Mutating a nanobody against sporulation initiation phosphotransferase F

The target was sporulation initiation phosphotransferase F: MYDTILCIDDDPIALLLCKKVITRFDFSKEIVTAQNGEEALQYFNGIKYATAAIKKKPQLIFLDLNMPVMGGWEFLDHFIERDYNQFNTIPVVVLSSTIDPQDVEKSKEYPIIIDFLSKPITIDILNYLSEKILKNK

The starting nanobody, numbered sequentially rather than by an antibody scheme, was: EVQLLESGGGEVQPGGSLRLSCAASGFTLGDYHMSWYRQAPGKQREWVSVIFDSGETEYAESVKGRFTISRDNAKNTLYLQMSSLRAEDTAVYYCAKPERPSTTEPDYWGQGTLVTVKP

Here is the predicted structure of the unmutated complex.
Amino acid sequence: MYDTILCIDDDPIALLLCKKVITRFDFSKEIVTAQNGEEALQYFNGIKYATAAIKKKPQLIFLDLNMPVMGGWEFLDHFIERDYNQFNTIPVVVLSSTIDPQDVEKSKEYPIIIDFLSKPITIDILNYLSEKILKNK
Amino acid sequence: EVQLLESGGGEVQPGGSLRLSCAASGFTLGDYHMSWYRQAPGKQREWVSVIFDSGETEYAESVKGRFTISRDNAKNTLYLQMSSLRAEDTAVYYCAKPERPSTTEPDYWGQGTLVTVKP
């Protein structure tokens, strides 16, 4: 069971489903959400500069690619830079409505991405990720 | 052909109640996650409520406890019962359907029905 995970998706219903499935499977104690890449970066900035005393470092990120303001690829480009070195080893799982081969190929350029899976998140997906992550520890 | 037709909007005093309806055709409403959104003048469209295919419901924090989403599968109709209405609830209300039963992202929208809560 994780202590804290971050779900990044501009669809409020997708975030609600994510929370419900994660809670039902006891996958994480706390679930933090962001509706775009900029909100996600602001969350990490709050931890980095100690401006939010109760914010916890996420142990896993679920990331949607297609979001307004700052999409998933732009978020990753910022997140892998030196300014986020204390966080940019957190594993990322991309969740997408459609498995686009071009997006899958691009994801290989980002070692932080441990998997590329289709929405919606399911108990089977969480079970798969739990087993995969245990094998890598 | 997927069609969504909202009705039931109108003017109401603060604290009043309205019931919105969304008549659906071209698909079986109960097989989908169905939702209500609203758009106030000059603002972005925002999510209000969802009824999942299971019948489970969820609400935006701003309307929780005041609005109730429901459906009548025999009439293929989605409802939004609104009570304790406030000025900030003034908006055009839309029902929304995703493309596929397993998804939530809205792909089809109705024309909307206007709700005006007088100051």

All structures and outcomes described here are computed predictions that have not been verified by experiment.

The first variant changed phenylalanine 52 to methionine in the binder's CDR2 loop, where the ring lay against the target's Ile13 and Leu17. It was predicted to bind worse. No reliable pose emerged, but a flexible chain may cover these helical, hydrophobic residues less well than a flat ring.

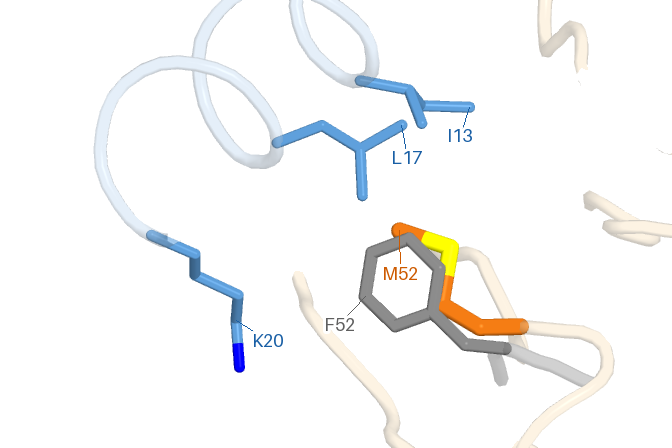
Phenylalanine 52 to methionine, with the old side chain in gray, the new one in orange and the target's Ile13, Leu17 and Lys20 in blue. Dashes in these pictures mark polar contacts in a single prediction; the discussion ignores those that don't recur across predictions.

In CDR3, glutamate 105 to arginine replaced a residue that touched the target's Asp11 and made a backbone hydrogen bond to it, while sitting near the like charge of Asp10. With arginine, the modelled grip improved, and this became the working design. Arg105 kept that bond, formed salt bridges with the target's Asp9, Asp10 and Asp64, and hydrogen-bonded to the backbone of Asn66. Turning repulsion into attraction at this acidic cluster probably outweighed the nearby positive charge of the target's Lys119.

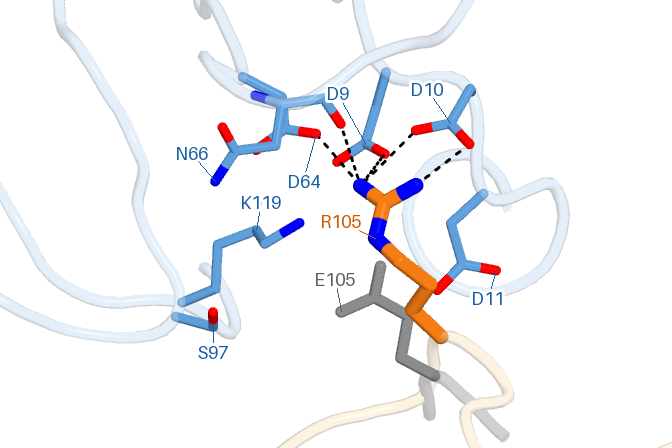
Glutamate 105 to arginine among the target's Asp9, Asp10, Asp11, Asp64, Asn66 and Lys119.

Valine 50 to isoleucine altered a CDR2 residue that rested on the target's Ile13. This variant showed far poorer predicted binding. It could not be placed confidently on the target, which suggests that even one extra carbon was hard to accommodate.

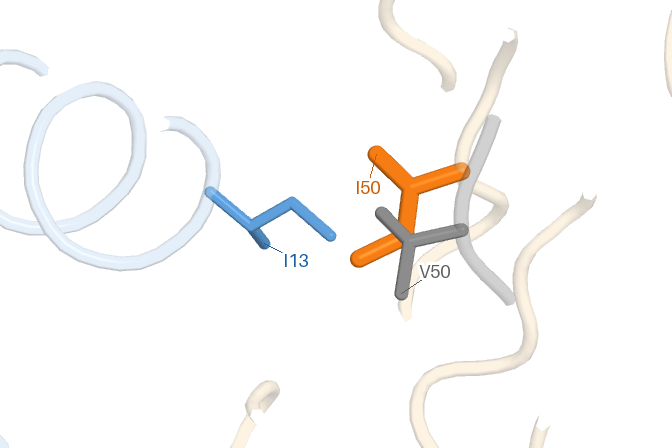
Valine 50 to isoleucine beside the target's Ile13.

Serine 54 to aspartate changed a CDR2 position that had no consistent contact with the target. Predicted affinity increased, and the mutation joined Arg105 in the working design. Asp54 formed salt bridges with the target's Lys20 and Arg24, so the likely benefit was a negative charge facing a basic stretch of helix. The binder's Glu58 lost its hold on Lys20, while its Tyr37 gained contact with the target's Ile13, and its Phe52 with the target's Leu16 and Lys20.

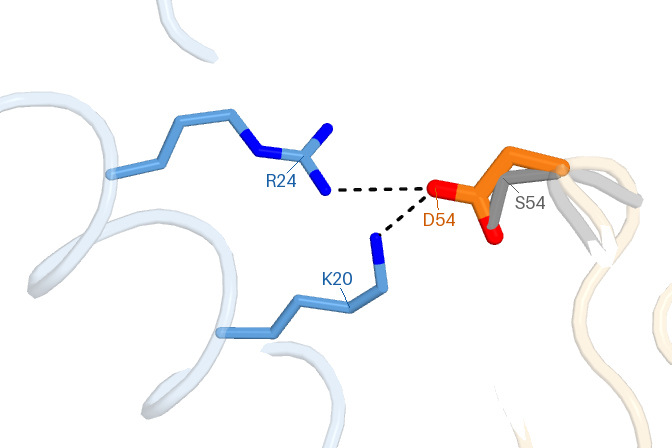
Serine 54 to aspartate near the target's Lys20 and Arg24, with the old binder laid onto the new pose.

Valine 50 to tyrosine put an aromatic ring in place of the small side chain touching the target's Ile13. The variant was predicted to bind far worse than the working design. There was no dependable pose to inspect, though crowding is a plausible cause.

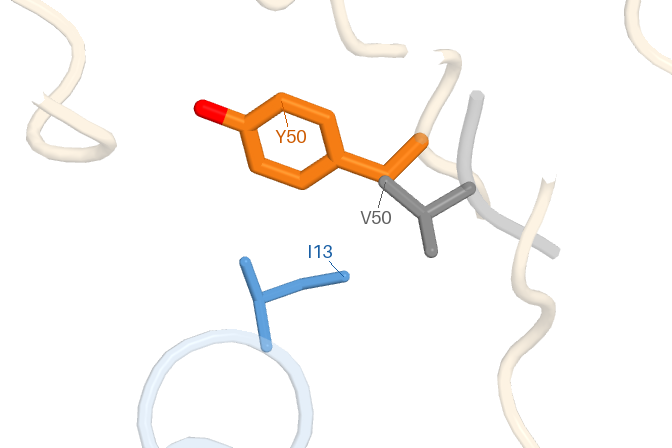
Valine 50 to tyrosine beside the target's Ile13.

The next variant combined phenylalanine 52 to valine with serine 102 to valine in CDR3. The ring had spanned the target's Ile13, Leu16, Leu17 and Lys20, and the serine had leaned on its Pro120. With both mutations, the computed grip was much weaker. Val52 reached only Leu17, Val102 hardly met Pro120, and the binder's framework residues Tyr37 and Trp47 each lost some packing. Reduced cover of the helix probably mattered, although the two mutations' effects could not be separated.

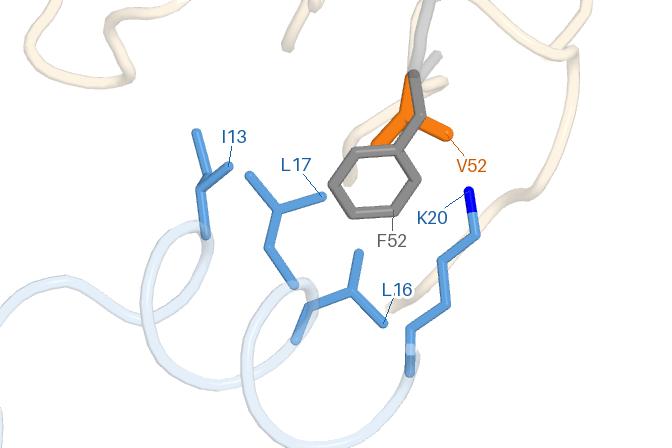
Phenylalanine 52 to valine with the target's Ile13, Leu16, Leu17 and Lys20.

Serine 35 to leucine in CDR1 came together with threonine 104 to asparagine in CDR3. The serine had only grazed the target's Ile13, whereas the threonine had hydrogen-bonded to the target's Asp11 and nestled against Ile13 and Ala14. The pair showed far poorer predicted binding. No trustworthy pose was found, and either larger side chain could have disturbed the fit around Ile13.

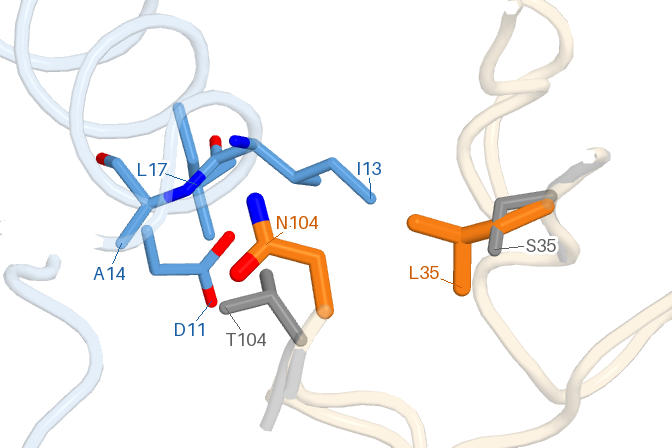
Serine 35 to leucine and threonine 104 to asparagine, overlaid on the earlier pose with the target's Asp11, Ile13, Ala14 and Leu17.

Aspartate 54 to glutamate and serine 102 to arginine were also made together. The aspartate had bridged the target's Lys20 and Arg24, and the serine had touched its Pro120. Modelled affinity decreased. Glu54 kept only the Lys20 bridge, Arg102 just brushed Pro120, and the binder's Phe52 lost contact with the target's Leu16 and Lys20. The longer acid may have fitted the basic pair less well, but this variant alone could not establish that.

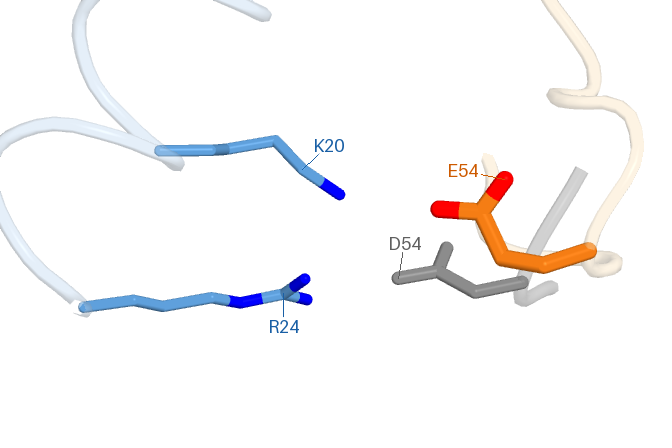
Aspartate 54 to glutamate near the target's Lys20 and Arg24.

Valine 50 to leucine lengthened the side chain that met the target's Ile13 and moved its branch outward. This variant was expected to bind far worse. It gave no convincing pose, but since leucine is also hydrophobic, size or shape was the likelier problem.

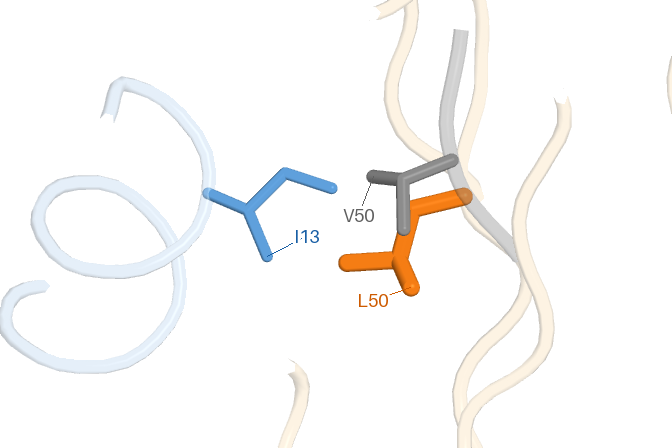
Valine 50 to leucine beside the target's Ile13.

Threonine 104 to glutamate placed an acid where a hydroxyl had bonded to the target's Asp11, next to Ile13 and Ala14. With glutamate, the predicted grip was far weaker. Glu104 touched the target's Ala14 and Leu17 and formed a salt bridge with Lys119, but lay close to Asp9 and Asp11. Repulsion from those acids and the lost hydrogen bond probably cost more than the bridge returned.

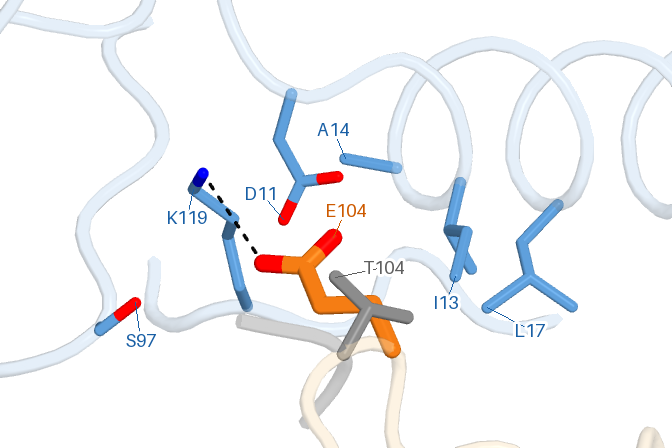
Threonine 104 to glutamate with the target's Asp11, Ile13, Ala14, Leu17 and Lys119.

Arginine 105 to threonine shortened a residue that, in the working design, paired with the target's Asp10 and Asp64 and made a backbone hydrogen bond to Asp11. The variant showed much poorer computed binding. Thr105 scarcely reached Asp11 and the salt bridges vanished, supporting the idea that this acidic cluster favors a long, positive side chain.

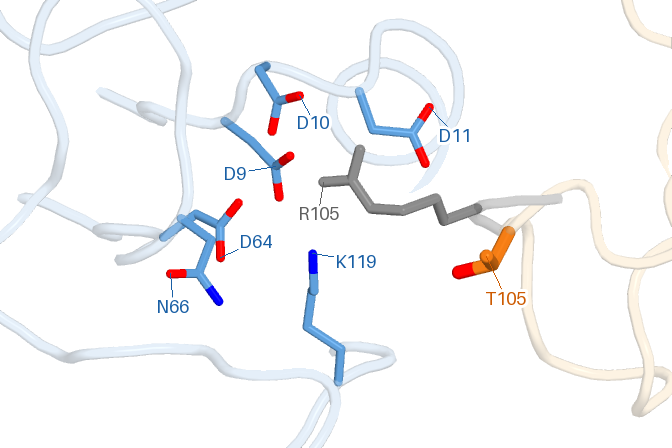
Arginine 105 to threonine among the target's Asp9, Asp10, Asp11 and Asp64.

Threonine 104 to alanine trimmed the side chain that bonded to the target's Asp11 and sat against Ile13 and Ala14. Predicted affinity fell sharply. Ala104 still touched Ile13 and Ala14 but made no hydrogen bond, which points to the hydroxyl as important. Contacts also slipped elsewhere, including that of the binder's Phe52 with Ile13.

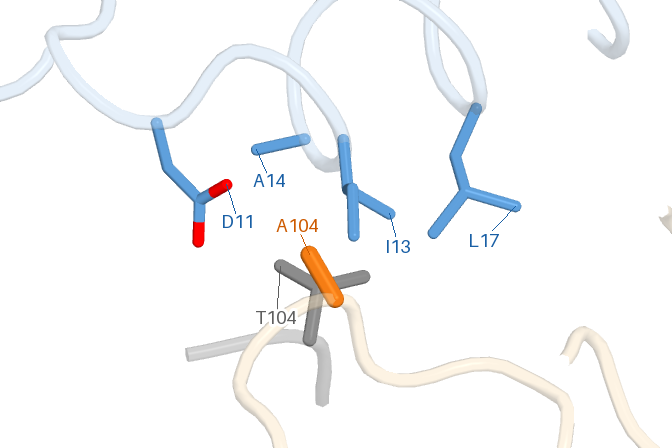
Threonine 104 to alanine with the target's Asp11, Ile13, Ala14 and Leu17.

Serine 102 to arginine was then made alone, at the contact with the target's Pro120. The variant was predicted to bind about equally well and was not carried forward. Arg102 only skimmed the target's Leu17, Pro120 and Thr122. Its neutrality here suggests that glutamate 54 caused the decline when the two were paired.

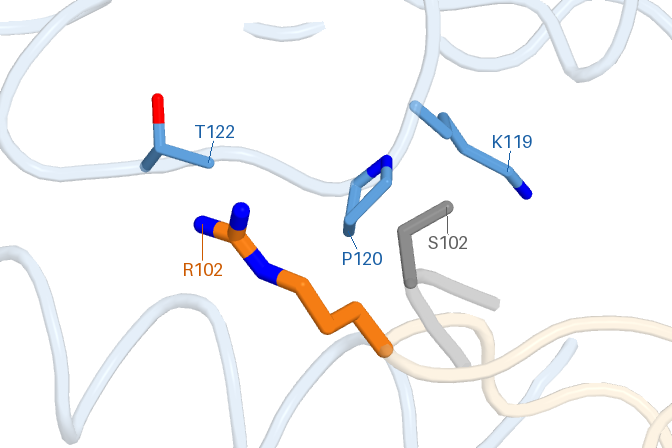
Serine 102 to arginine near the target's Lys119, Pro120 and Thr122.

Threonine 104 to methionine brought a long, nonpolar chain to the position that met the target's Asp11, Ile13 and Ala14. With methionine, the modelled grip was far worse. The pose was too uncertain to read, but the result fitted a need for a compact side chain bearing a hydroxyl.

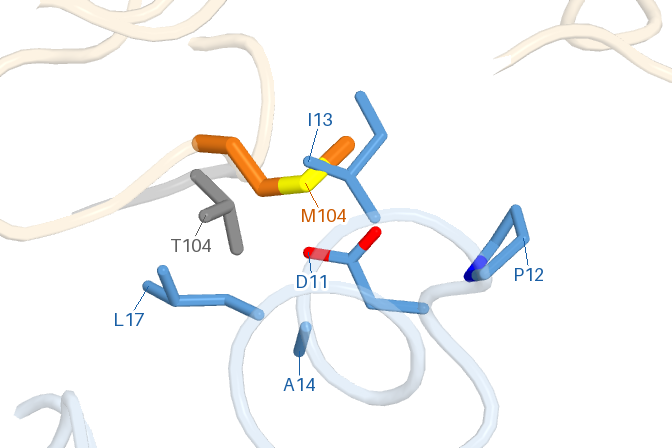
Threonine 104 to methionine, overlaid on the earlier pose with the target's Asp11, Pro12, Ile13, Ala14 and Leu17.

Valine 50 to tryptophan introduced a double ring at the contact with the target's Ile13. The variant showed far poorer predicted binding. Like isoleucine, leucine and tyrosine, tryptophan left no reliable pose, so the space probably held nothing larger than valine.

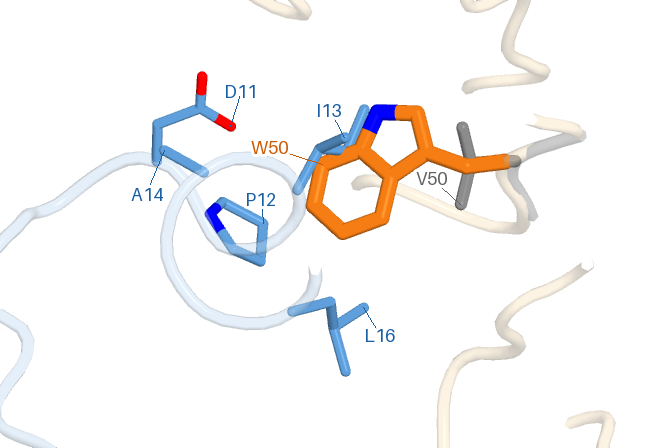
Valine 50 to tryptophan, overlaid on the earlier pose with the target's Pro12, Ile13, Ala14 and Leu16.

Serine 102 to glycine removed the side chain that rested on the target's Pro120. Computed affinity increased, and Gly102 entered the working design. It made only faint contact with the target's Leu17 and Pro120, so the contacts did not explain the gain. Glycine's backbone freedom may have let CDR3 settle more comfortably.

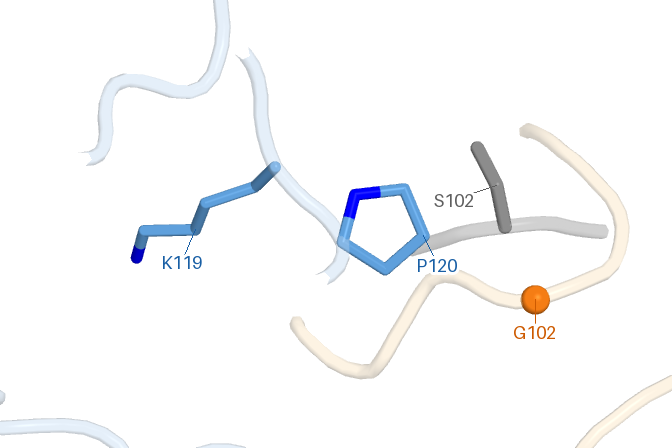
Serine 102 to glycine near the target's Lys119 and Pro120.

Glutamate 56 to aspartate in CDR2 was paired with threonine 103 to methionine in CDR3. The glutamate had formed salt bridges with the target's Lys20 and Arg24, and the threonine had touched its Pro120. The variant was predicted to bind better, and both mutations were kept. Asp56 retained the bridges and also pressed against Lys20, while Met103 lay against the target's Ser97 and Lys119. A snugger acid, the methionine's longer reach or both could have been responsible.

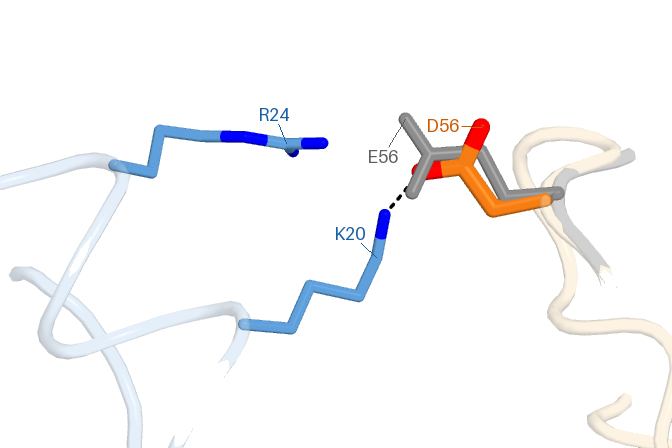
Glutamate 56 to aspartate near the target's Lys20 and Arg24.

That variant, carrying Asp54, Asp56, Gly102, Met103 and Arg105, was the best overall and was predicted to bind far better than the start, with a confidently modelled interface. Its sequence was: EVQLLESGGGEVQPGGSLRLSCAASGFTLGDYHMSWYRQAPGKQREWVSVIFDDGDTEYAESVKGRFTISRDNAKNTLYLQMSSLRAEDTAVYYCAKPERPGMTRPDYWGQGTLVTVKP

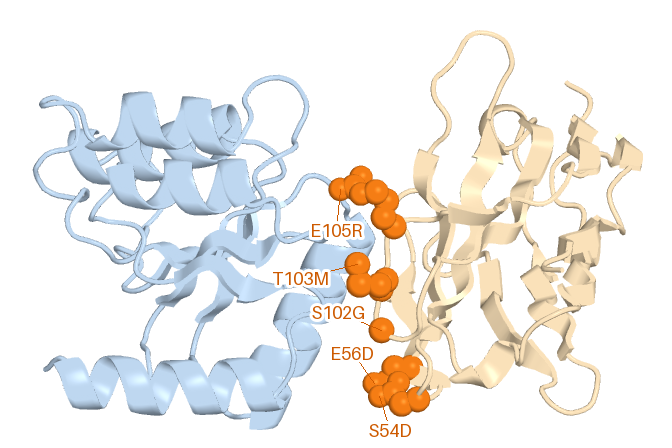
The final complex, with the target in pale blue, the binder in pale orange and the side chains that differ from the start as orange spheres.

Taken together, the predictions favor a closely fitted hydrophobic center flanked by complementary charges. In the center, the binder's Tyr37, Trp47, Val50 and Phe52 cover the target's helix around Ile13, Leu16 and Leu17, with valine preferred at 50 and the aromatic ring at 52. Beside them, the binder's Thr104 supplies both compact packing and a hydroxyl for the target's Asp11. On one flank, arginine at binder position 105 suits the target's Asp9, Asp10 and Asp64. On the other, acids at binder positions 54 and 56 suit the target's Lys20 and Arg24, with the shorter aspartate apparently preferred at 54. Glycine is favored at binder position 102, while Asp56 and Met103 are supported only as a pair. The predictions argue against enlarging the binder's Val50, giving up the Phe52 ring, replacing Thr104 or pointing an acid toward the target's aspartate cluster.